# Designing a small binder for a DarT domain

How do you get a small protein to hold on to a surface that is oily and charged at once? Our target, a DarT domain-containing protein from Microbulbifer, presents aromatic rings interspersed with arginines and an aspartate. Burying rings is generally favorable, whereas taking water away from a charge carries a cost.

Here is the target: MQAHGISALWYLVHRLHVPSILTHGILSHCQAHERGLVQADISCASVQARRAWRRLPCGSALHGFAPLYLVPRNPMSFALRHRLPELCLVQVAVAVADQPGGYLSDGNAASPRTRFFQGATALAQLPWAVLRARFWCDMIDGRRSRCAEVLVPGRVDAAHIERVLCFDSDTQAALARENRPVIQAHALF

And here is our 64-residue starting binder: MIKKSDFTKEQQKVLIDLLFLSYYMTSKEFKKVAKKALKKAGLKDVEKYLKNMDELKELLEKIF

Modelled complex:
């Protein structure tokens, strides 16, 4: 990851879920719903419906994996741009990309064109030209590829969470007592 | 040279919004949005960059 300029992985979430995430980790869709931890859903219903039908090469459901983005400036972040005061980016250690049973995707996991990779050669399969670009929308398959994901089976352990980025001062104040740094970060977008 | 202090606070907000949009749009899409926004805000010194989207995007990054 770091040799490609990726120093962290990113999870976009409603601020109400941050205390739970800092305690329980970033759960897969399935685990979060089974434990009743979903308070505010920021997902697009049509995207979640497509993800619900996706299977990884091992045959396991996509919703059994916790999704992390390689780059926070991506089409999914843009889709939620008008709700930024309600949102946080959870910063995760890149080491979780190496967890056994995990996958890398070459784009938005909801897309039928997206491929999933595992093992020692997985990093080489990612669209690094798009992921490193400052302006990626004119690139072939740029919007899909910009949403490349790390897929962690079950959950990302809370120990791998480094800090939380928020987008207004009210959110920073609301989370000030949490046991991770909460930084107001306007420039990531 | 064009710099942040050359603009009112309202004009700076328009330019920041355009910088944000420049990352999420194709050059063709961005040109349409930028042309409309720059004309409405009266940003004539920036409007001349509409001829080259790479130059406009680079200018916006440099201002901020």
């Amino acid at each position: 990851m770091q040799a490609h300029g990726i120093s962290a992985l990113w999870y976009l979430v409603h601020r109400l879920h941050v205390p739970s995430i800092l305690t329980h980790g970033i759960l897969s869709h399935c685990q979060a719903h089974e434990r009743g931890l979903v308070q505010a859903d920021i997902s697009c219903a049509s995207v979640q419906a497509r993800r619900a039908w996706r299977r990884l090469p091992c045959g396991s459901a996509l919703h059994g994996f916790a999704p992390l983005y390689l780059v926070p400036r991506n089409p999914m972040s843009f889709a939620l741009r008008h709700r930024l005061p309600e949102l946080c980016l959870v910063q995760v250690a890149v080491a979780v990309a190496d967890q056994p049973g995990g996958y890398l995707s070459d784009g938005n996991a909801a897309s039928p064109r997206t491929r999933f990779f595992q093992g020692a050669t997985a990093l080489a399969q990612l669209p690094w030209a798009v992921l490193r670009a400052r302006f990626w929308c004119d690139m072939i398959d740029g919007r899909r590829s910009r949403c490349a994901e790390v897929l962690v089976p079950g959950r990302v352990d809370a120990a791998h969470i480094e800090r939380v980025l928020c987008f207004d001062s009210d959110t920073q104040a609301a989370l000030a007592r949490e046991n991770r740094p909460v930084i107001q970060a306007h420039a990531l977008f | 040279m064009i710099k942040k202090s050359d603009f009112t606070k309202e004009q700076q907000k328009v330019l920041i919004d355009l910088l944000f949009l420049s990352y999420y749009m194709t050059s063709k899409e961005f040109k349409k949005v930028a042309k409309k926004a720059l004309k409405k805000a009266g940003l004539k010194d920036v409007e001349k960059y509409l001829k080259n989207m790479d130059e406009l995007k680079e200018l916006l990054e440099k201002i901020f």

All the structures and outcomes we discuss come from computation, with nothing measured in the laboratory. In each trial, a script mutates the best design so far, and the mutations stay only if predicted binding improves.

## The end of helix 1 and the loop beyond

We begin with Y23R. The binder's Tyr23 rests against the target's Arg73 and Phe135. Next to the starting design, this variant is predicted to bind worse. The arginine touches target Arg73 and Trp136 but leaves Phe135, and setting one positive charge beside another is the likely problem.

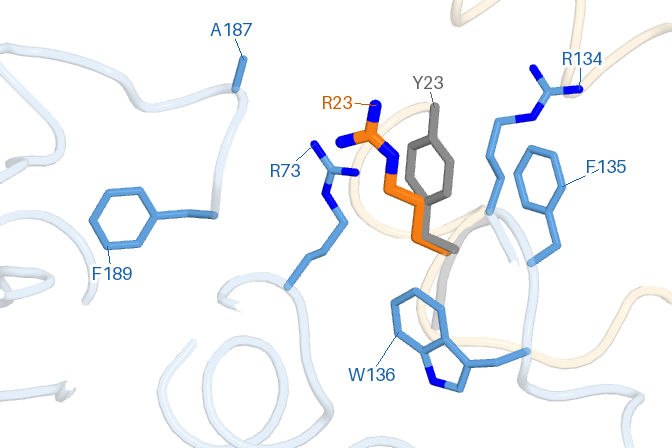
Y23R near target Arg73, Phe135 and Trp136, with the old side chain gray, the new one orange and target residues blue. In every panel, a dashed line is a polar contact in that particular model; the description keeps to bonds found in a majority of the models.

Now take M25L with S27A. The binder's Met25, in the loop, grazes target Cys137 and Arg143, while its Ser27, on helix 2, hydrogen-bonds to target Asp138 through both backbone and side chain. For this pair, the model expects binding to hold about level, so neither mutation is kept. The binder sits differently, with Leu25 brushing target Arg134 and Ala27 making no lasting contact. Perhaps the new arrangement offsets the lost hydrogen bonds.

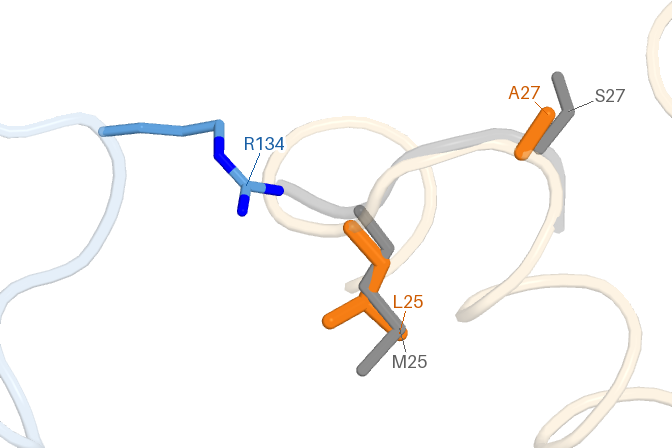
M25L and S27A near target Arg134, with the old binder laid onto the new pose.

## Helix 4 and its neighbors

Next come A37G and E61F. The binder's Ala37, on helix 2, has no regular partner on the target; its Glu61, on helix 4, forms a salt bridge with target Arg134 and leans on Phe135. The variant is predicted to associate more readily than the best design so far, and we carry both mutations forward. Gly37 stays out of contact, Phe61 lies against target Arg134, and binder Lys57 gains a salt bridge to target Asp138. Aromatic rings pair well with arginine, which may help, but we cannot separate the two mutations.

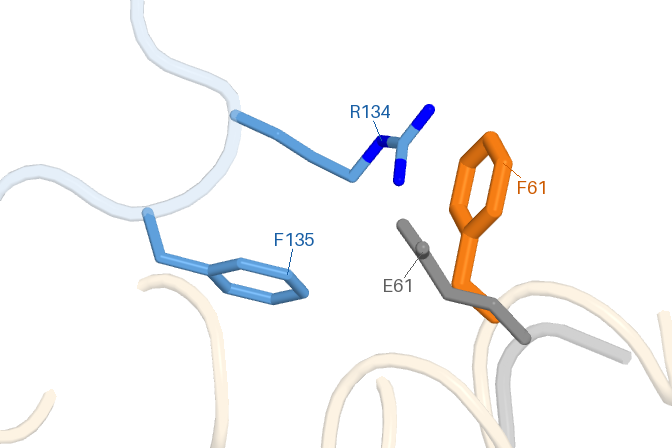
E61F beside target Arg134 and Phe135.

What about I63E? The binder's Ile63, near the end of helix 4, makes no consistent contact with the target. Versus the best design so far, I63E is predicted to bind far worse. The model cannot place this variant reliably, so contacts offer no explanation. Possibly the isoleucine supports the binder's own fold.

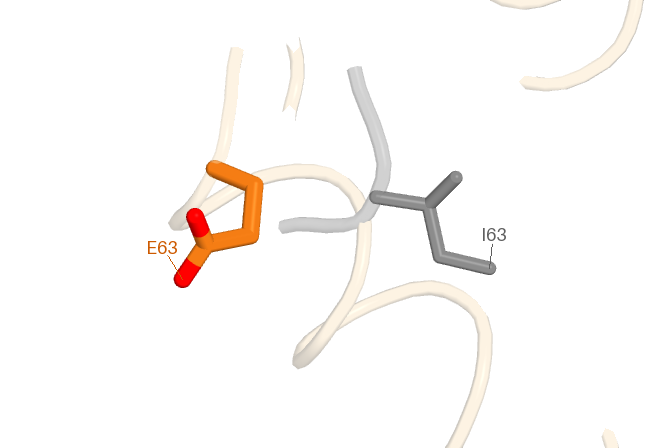
I63E, with the variant laid onto the earlier design's pose.

## Along helices 1 and 2

S22L enlarges the binder's Ser22, a helix 1 residue that just brushes target Phe135. Next to the best design so far, this variant is expected to bind worse. Leu22 does make fuller contact with that ring, so the contacts leave the loss unexplained; the extra bulk may fit poorly.

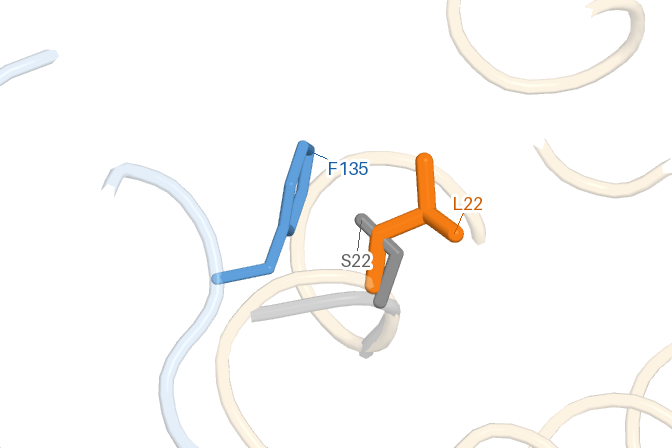
S22L beside target Phe135.

Consider F20I with E58D. The binder's Phe20 nestles against target Phe78, Arg81 and Leu84, and its Glu58, on helix 4, forms a salt bridge with target Arg134. Here the model expects binding to fall sharply. Ile20 touches target Phe78 and Phe189, and Asp58 keeps the bridge. Elsewhere, binder Tyr24 loses its contact with target Ser77 and its hydrogen bond to the Phe189 backbone, and binder Lys57 loses its salt bridge. The missing ring is a plausible cause, though the shorter acid could contribute.

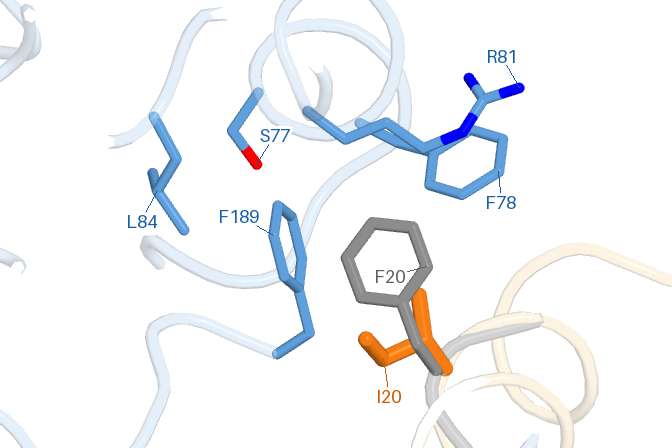
F20I among target Ser77, Phe78, Arg81, Leu84 and Phe189.

Now S22L comes with Y23F. The binder's Ser22 skims target Phe135, and its Tyr23 lies against target Arg73, Phe135 and Trp136. This variant is predicted to associate far less readily than the best design so far. Phe23 keeps those partners, and Leu22 again presses on Phe135. However, binder Phe20 trades target Leu84 for Leu188, and binder Tyr24 lets go of target Ser77 and the Phe189 backbone. Since S22L alone costs less, the Tyr23 hydroxyl seems to matter, at least alongside Leu22.

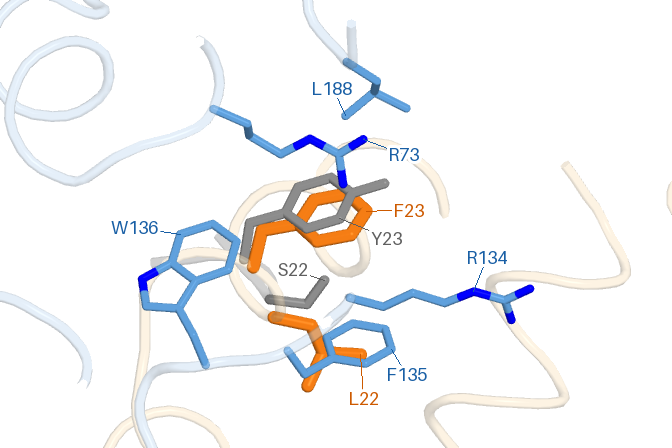
Y23F and S22L near target Arg73, Phe135, Trp136 and Leu188.

We turn to L21Y with E29L. The binder's Leu21 lightly touches target Phe78, and its Glu29, on helix 2, forms a salt bridge with target Arg143. Versus the best design so far, the pair binds far worse in the model. Neither new side chain finds a stable partner, the binder shifts, and its Tyr24 loses target Pro75, Ser77 and the hydrogen bond to Phe189. The bridge may help position the binder, although either mutation could be responsible.

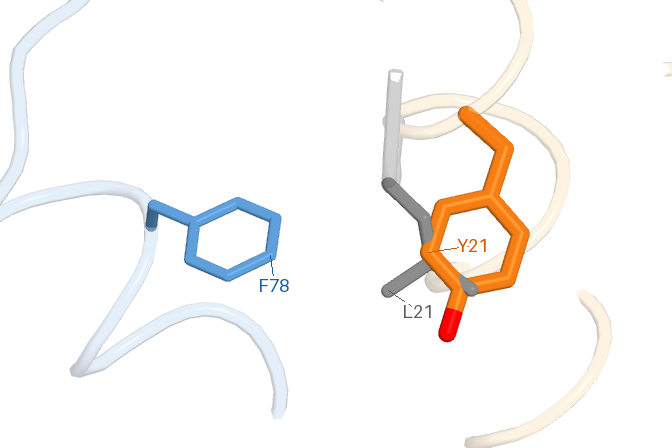
L21Y near target Phe78.

E29K alone reverses the charge of that same binder glutamate opposite target Arg143. Next to the best design so far, the variant is predicted to bind far worse. Lys29 makes no lasting contact, and the binder adopts another pose. Neither lysine nor leucine can form a salt bridge with arginine, which suggests that this position needs its negative charge.

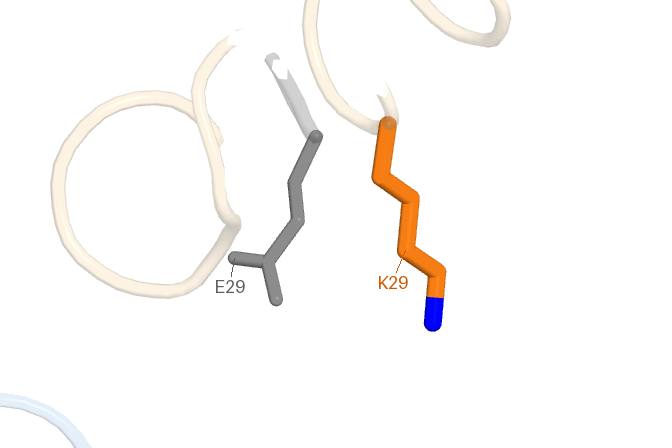
E29K, with the old binder laid onto the new pose.

F20D with S22M replaces the binder ring lying on target Phe78, Arg81 and Leu84, along with the serine grazing target Phe135. For these mutations, the model expects binding to drop steeply. No dependable pose emerges. An aspartate would plausibly be costly to bury against this largely oily patch, but the methionine may share the blame.

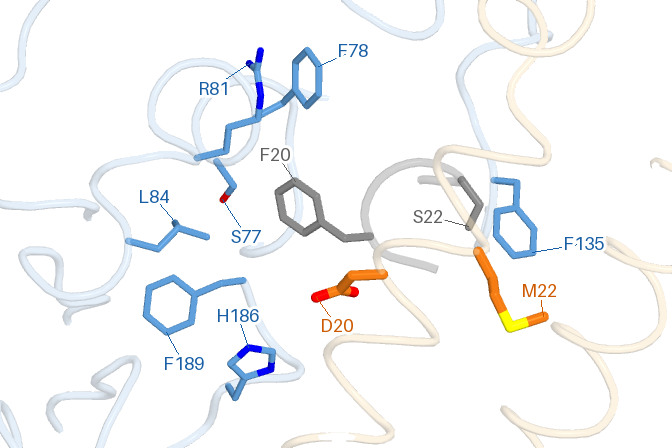
F20D and S22M laid onto the earlier design's pose, near target Phe78, Arg81, Leu84 and Phe135.

## Around the target loop from Arg134 to Asp138

M53I and E55K alter the binder's Met53 and Glu55, helix 4 residues without regular target contacts. The variant is predicted to associate more readily than the best design so far, so both mutations stay. Neither new residue engages the target. Binder Glu58 gains contact with target Phe135, yet binder Asp54 approaches the like-charged target Asp138. The binder's Phe20 also loses target Leu84, and its Tyr24 loses target Pro75 and Ser77. These contacts do not explain the gain, which may arise within the binder itself.

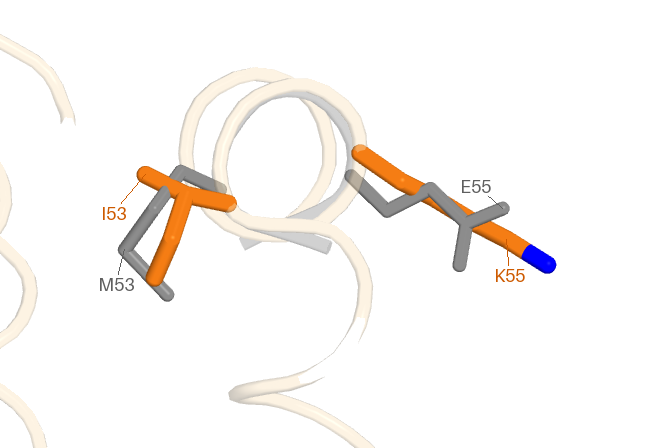
M53I and E55K on the binder.

S27N changes the binder serine whose backbone and side chain both hydrogen-bond to target Asp138. Versus the best design so far, S27N is predicted to bind better, and we keep it. Asn27 retains the backbone bond and rests against Asp138. The binder's Phe20 and Tyr24 recover the contacts just lost, and its Asp54 is no longer close to Asp138, though its Leu21 loses packing against target Phe78. Asparagine may seat the whole binder better; the serine hydroxyl looks dispensable, as the alanine variant also hints.

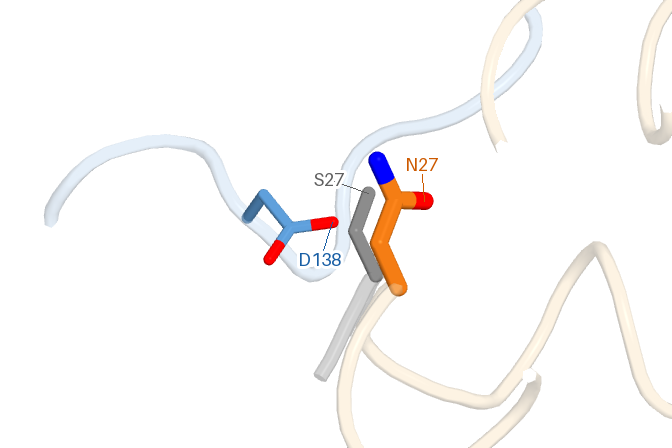
S27N beside target Asp138.

## The two helical flanks and the loop between

Next is F20N with K57P. The binder's Phe20 now touches target Phe78, Arg81, Leu84 and Phe189, and its Lys57 lies along target Phe135. Next to the best design so far, this variant is expected to bind far worse. Asn20 has no stable partner, Pro57 still meets Phe135, and binder Tyr24 slips off target Pro75 and Ser77. Ring loss fits the other replacements at position 20, but proline could also distort helix 4.

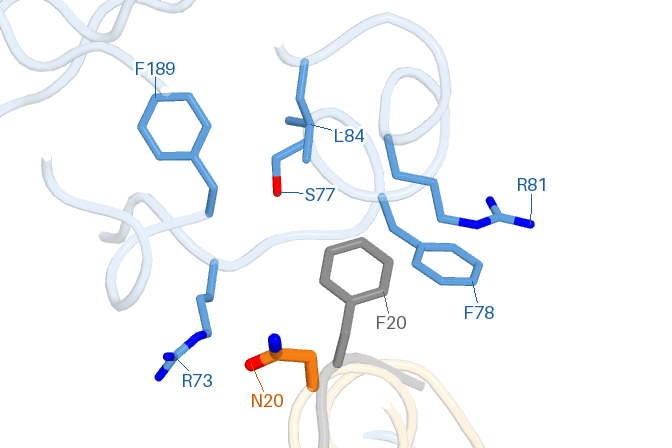
F20N near target Phe78, Arg81, Leu84 and Phe189.

Now combine M25F and E29K. The binder's Met25 skirts target Cys137 and Arg143, and its Glu29 bridges to that arginine. The model expects binding to fall a long way, and it finds no convincing placement. Charge reversal alone is very damaging in the earlier design and may suffice here, so we learn little about Phe25.

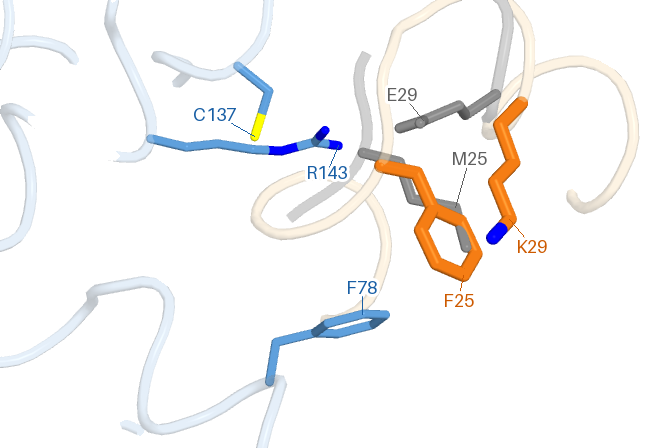
M25F and E29K laid onto the earlier design's pose, near target Phe78, Cys137 and Arg143.

Then we have I16L with E58L. The binder's Ile16, on helix 1, just reaches target His186; its Glu58 lies against target Arg134 and Phe135, forming a salt bridge with the arginine. The variant is predicted to associate far less readily than the best design so far. Leu16 makes no consistent contact, and Leu58 keeps only Phe135. Losing the bridge is a likely cause, though neither mutation is tested alone.

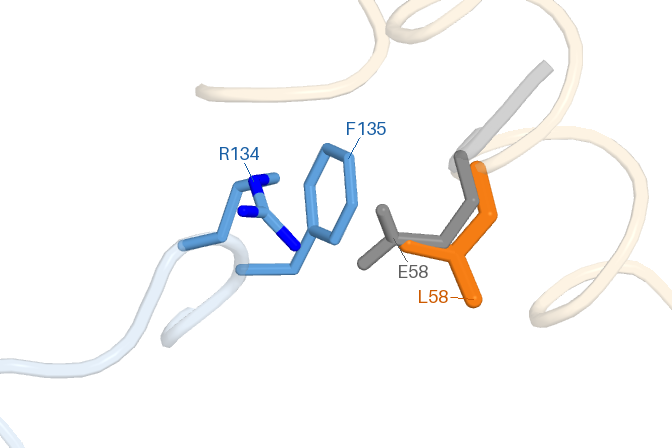
E58L beside target Arg134 and Phe135.

N27V replaces the binder asparagine that rests on target Asp138 and hydrogen-bonds to it through the backbone. Versus the best design so far, N27V is predicted to bind worse. Val27 preserves both interactions, but binder Glu58 loses target Phe135. A branched, oily side chain may suit the neighboring acid less well than an amide does.

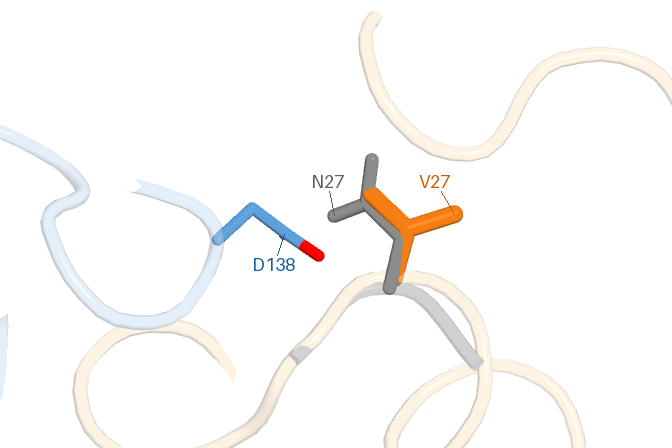
N27V beside target Asp138.

## What this target wants

The best design overall carries A37G, E61F, M53I, E55K and S27N, and is predicted to bind far better than the start, with a confidently modelled interface.

Here is its sequence: MIKKSDFTKEQQKVLIDLLFLSYYMTNKEFKKVAKKGLKKAGLKDVEKYLKNIDKLKELLFKIF

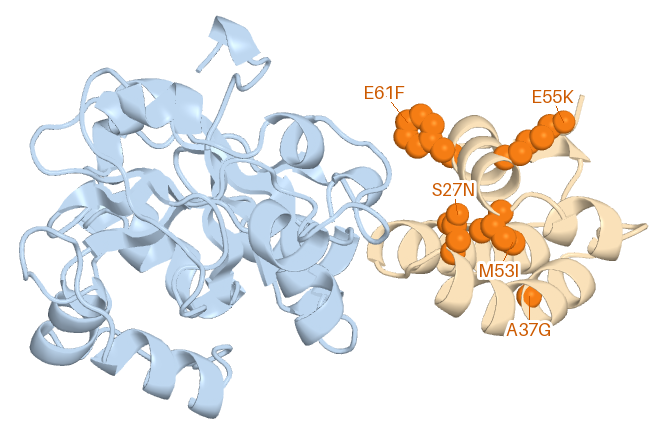
The final complex, with the target pale blue, the binder pale orange and side chains that differ from the start as orange spheres.

So what do the predictions favor? First, an aromatic face on the binder's helix 1. Phe20 covers target Phe78, Arg81, Leu84 and Phe189, and Tyr23 meets target Arg73, Phe135 and Trp136. Tyr24, never mutated here, lies against target Arg73, Asn74, Pro75, Ser77, Phe78 and Trp136, with hydrogen bonds to Arg143 and Phe189.

Second, they favor acids at binder positions 29 and 58, opposite target Arg143 and Arg134 respectively, and asparagine at 27 beside target Asp138. The binder's Thr26, Lys57 and Phe61 complete the interface against target Cys137, Phe135 and Arg134 respectively.

The predictions argue against positive charge at binder positions 23 and 29, extra bulk at 22, an acid at 63 and, on the evidence of paired mutations, losing the ring at 20 or the hydroxyl at 23.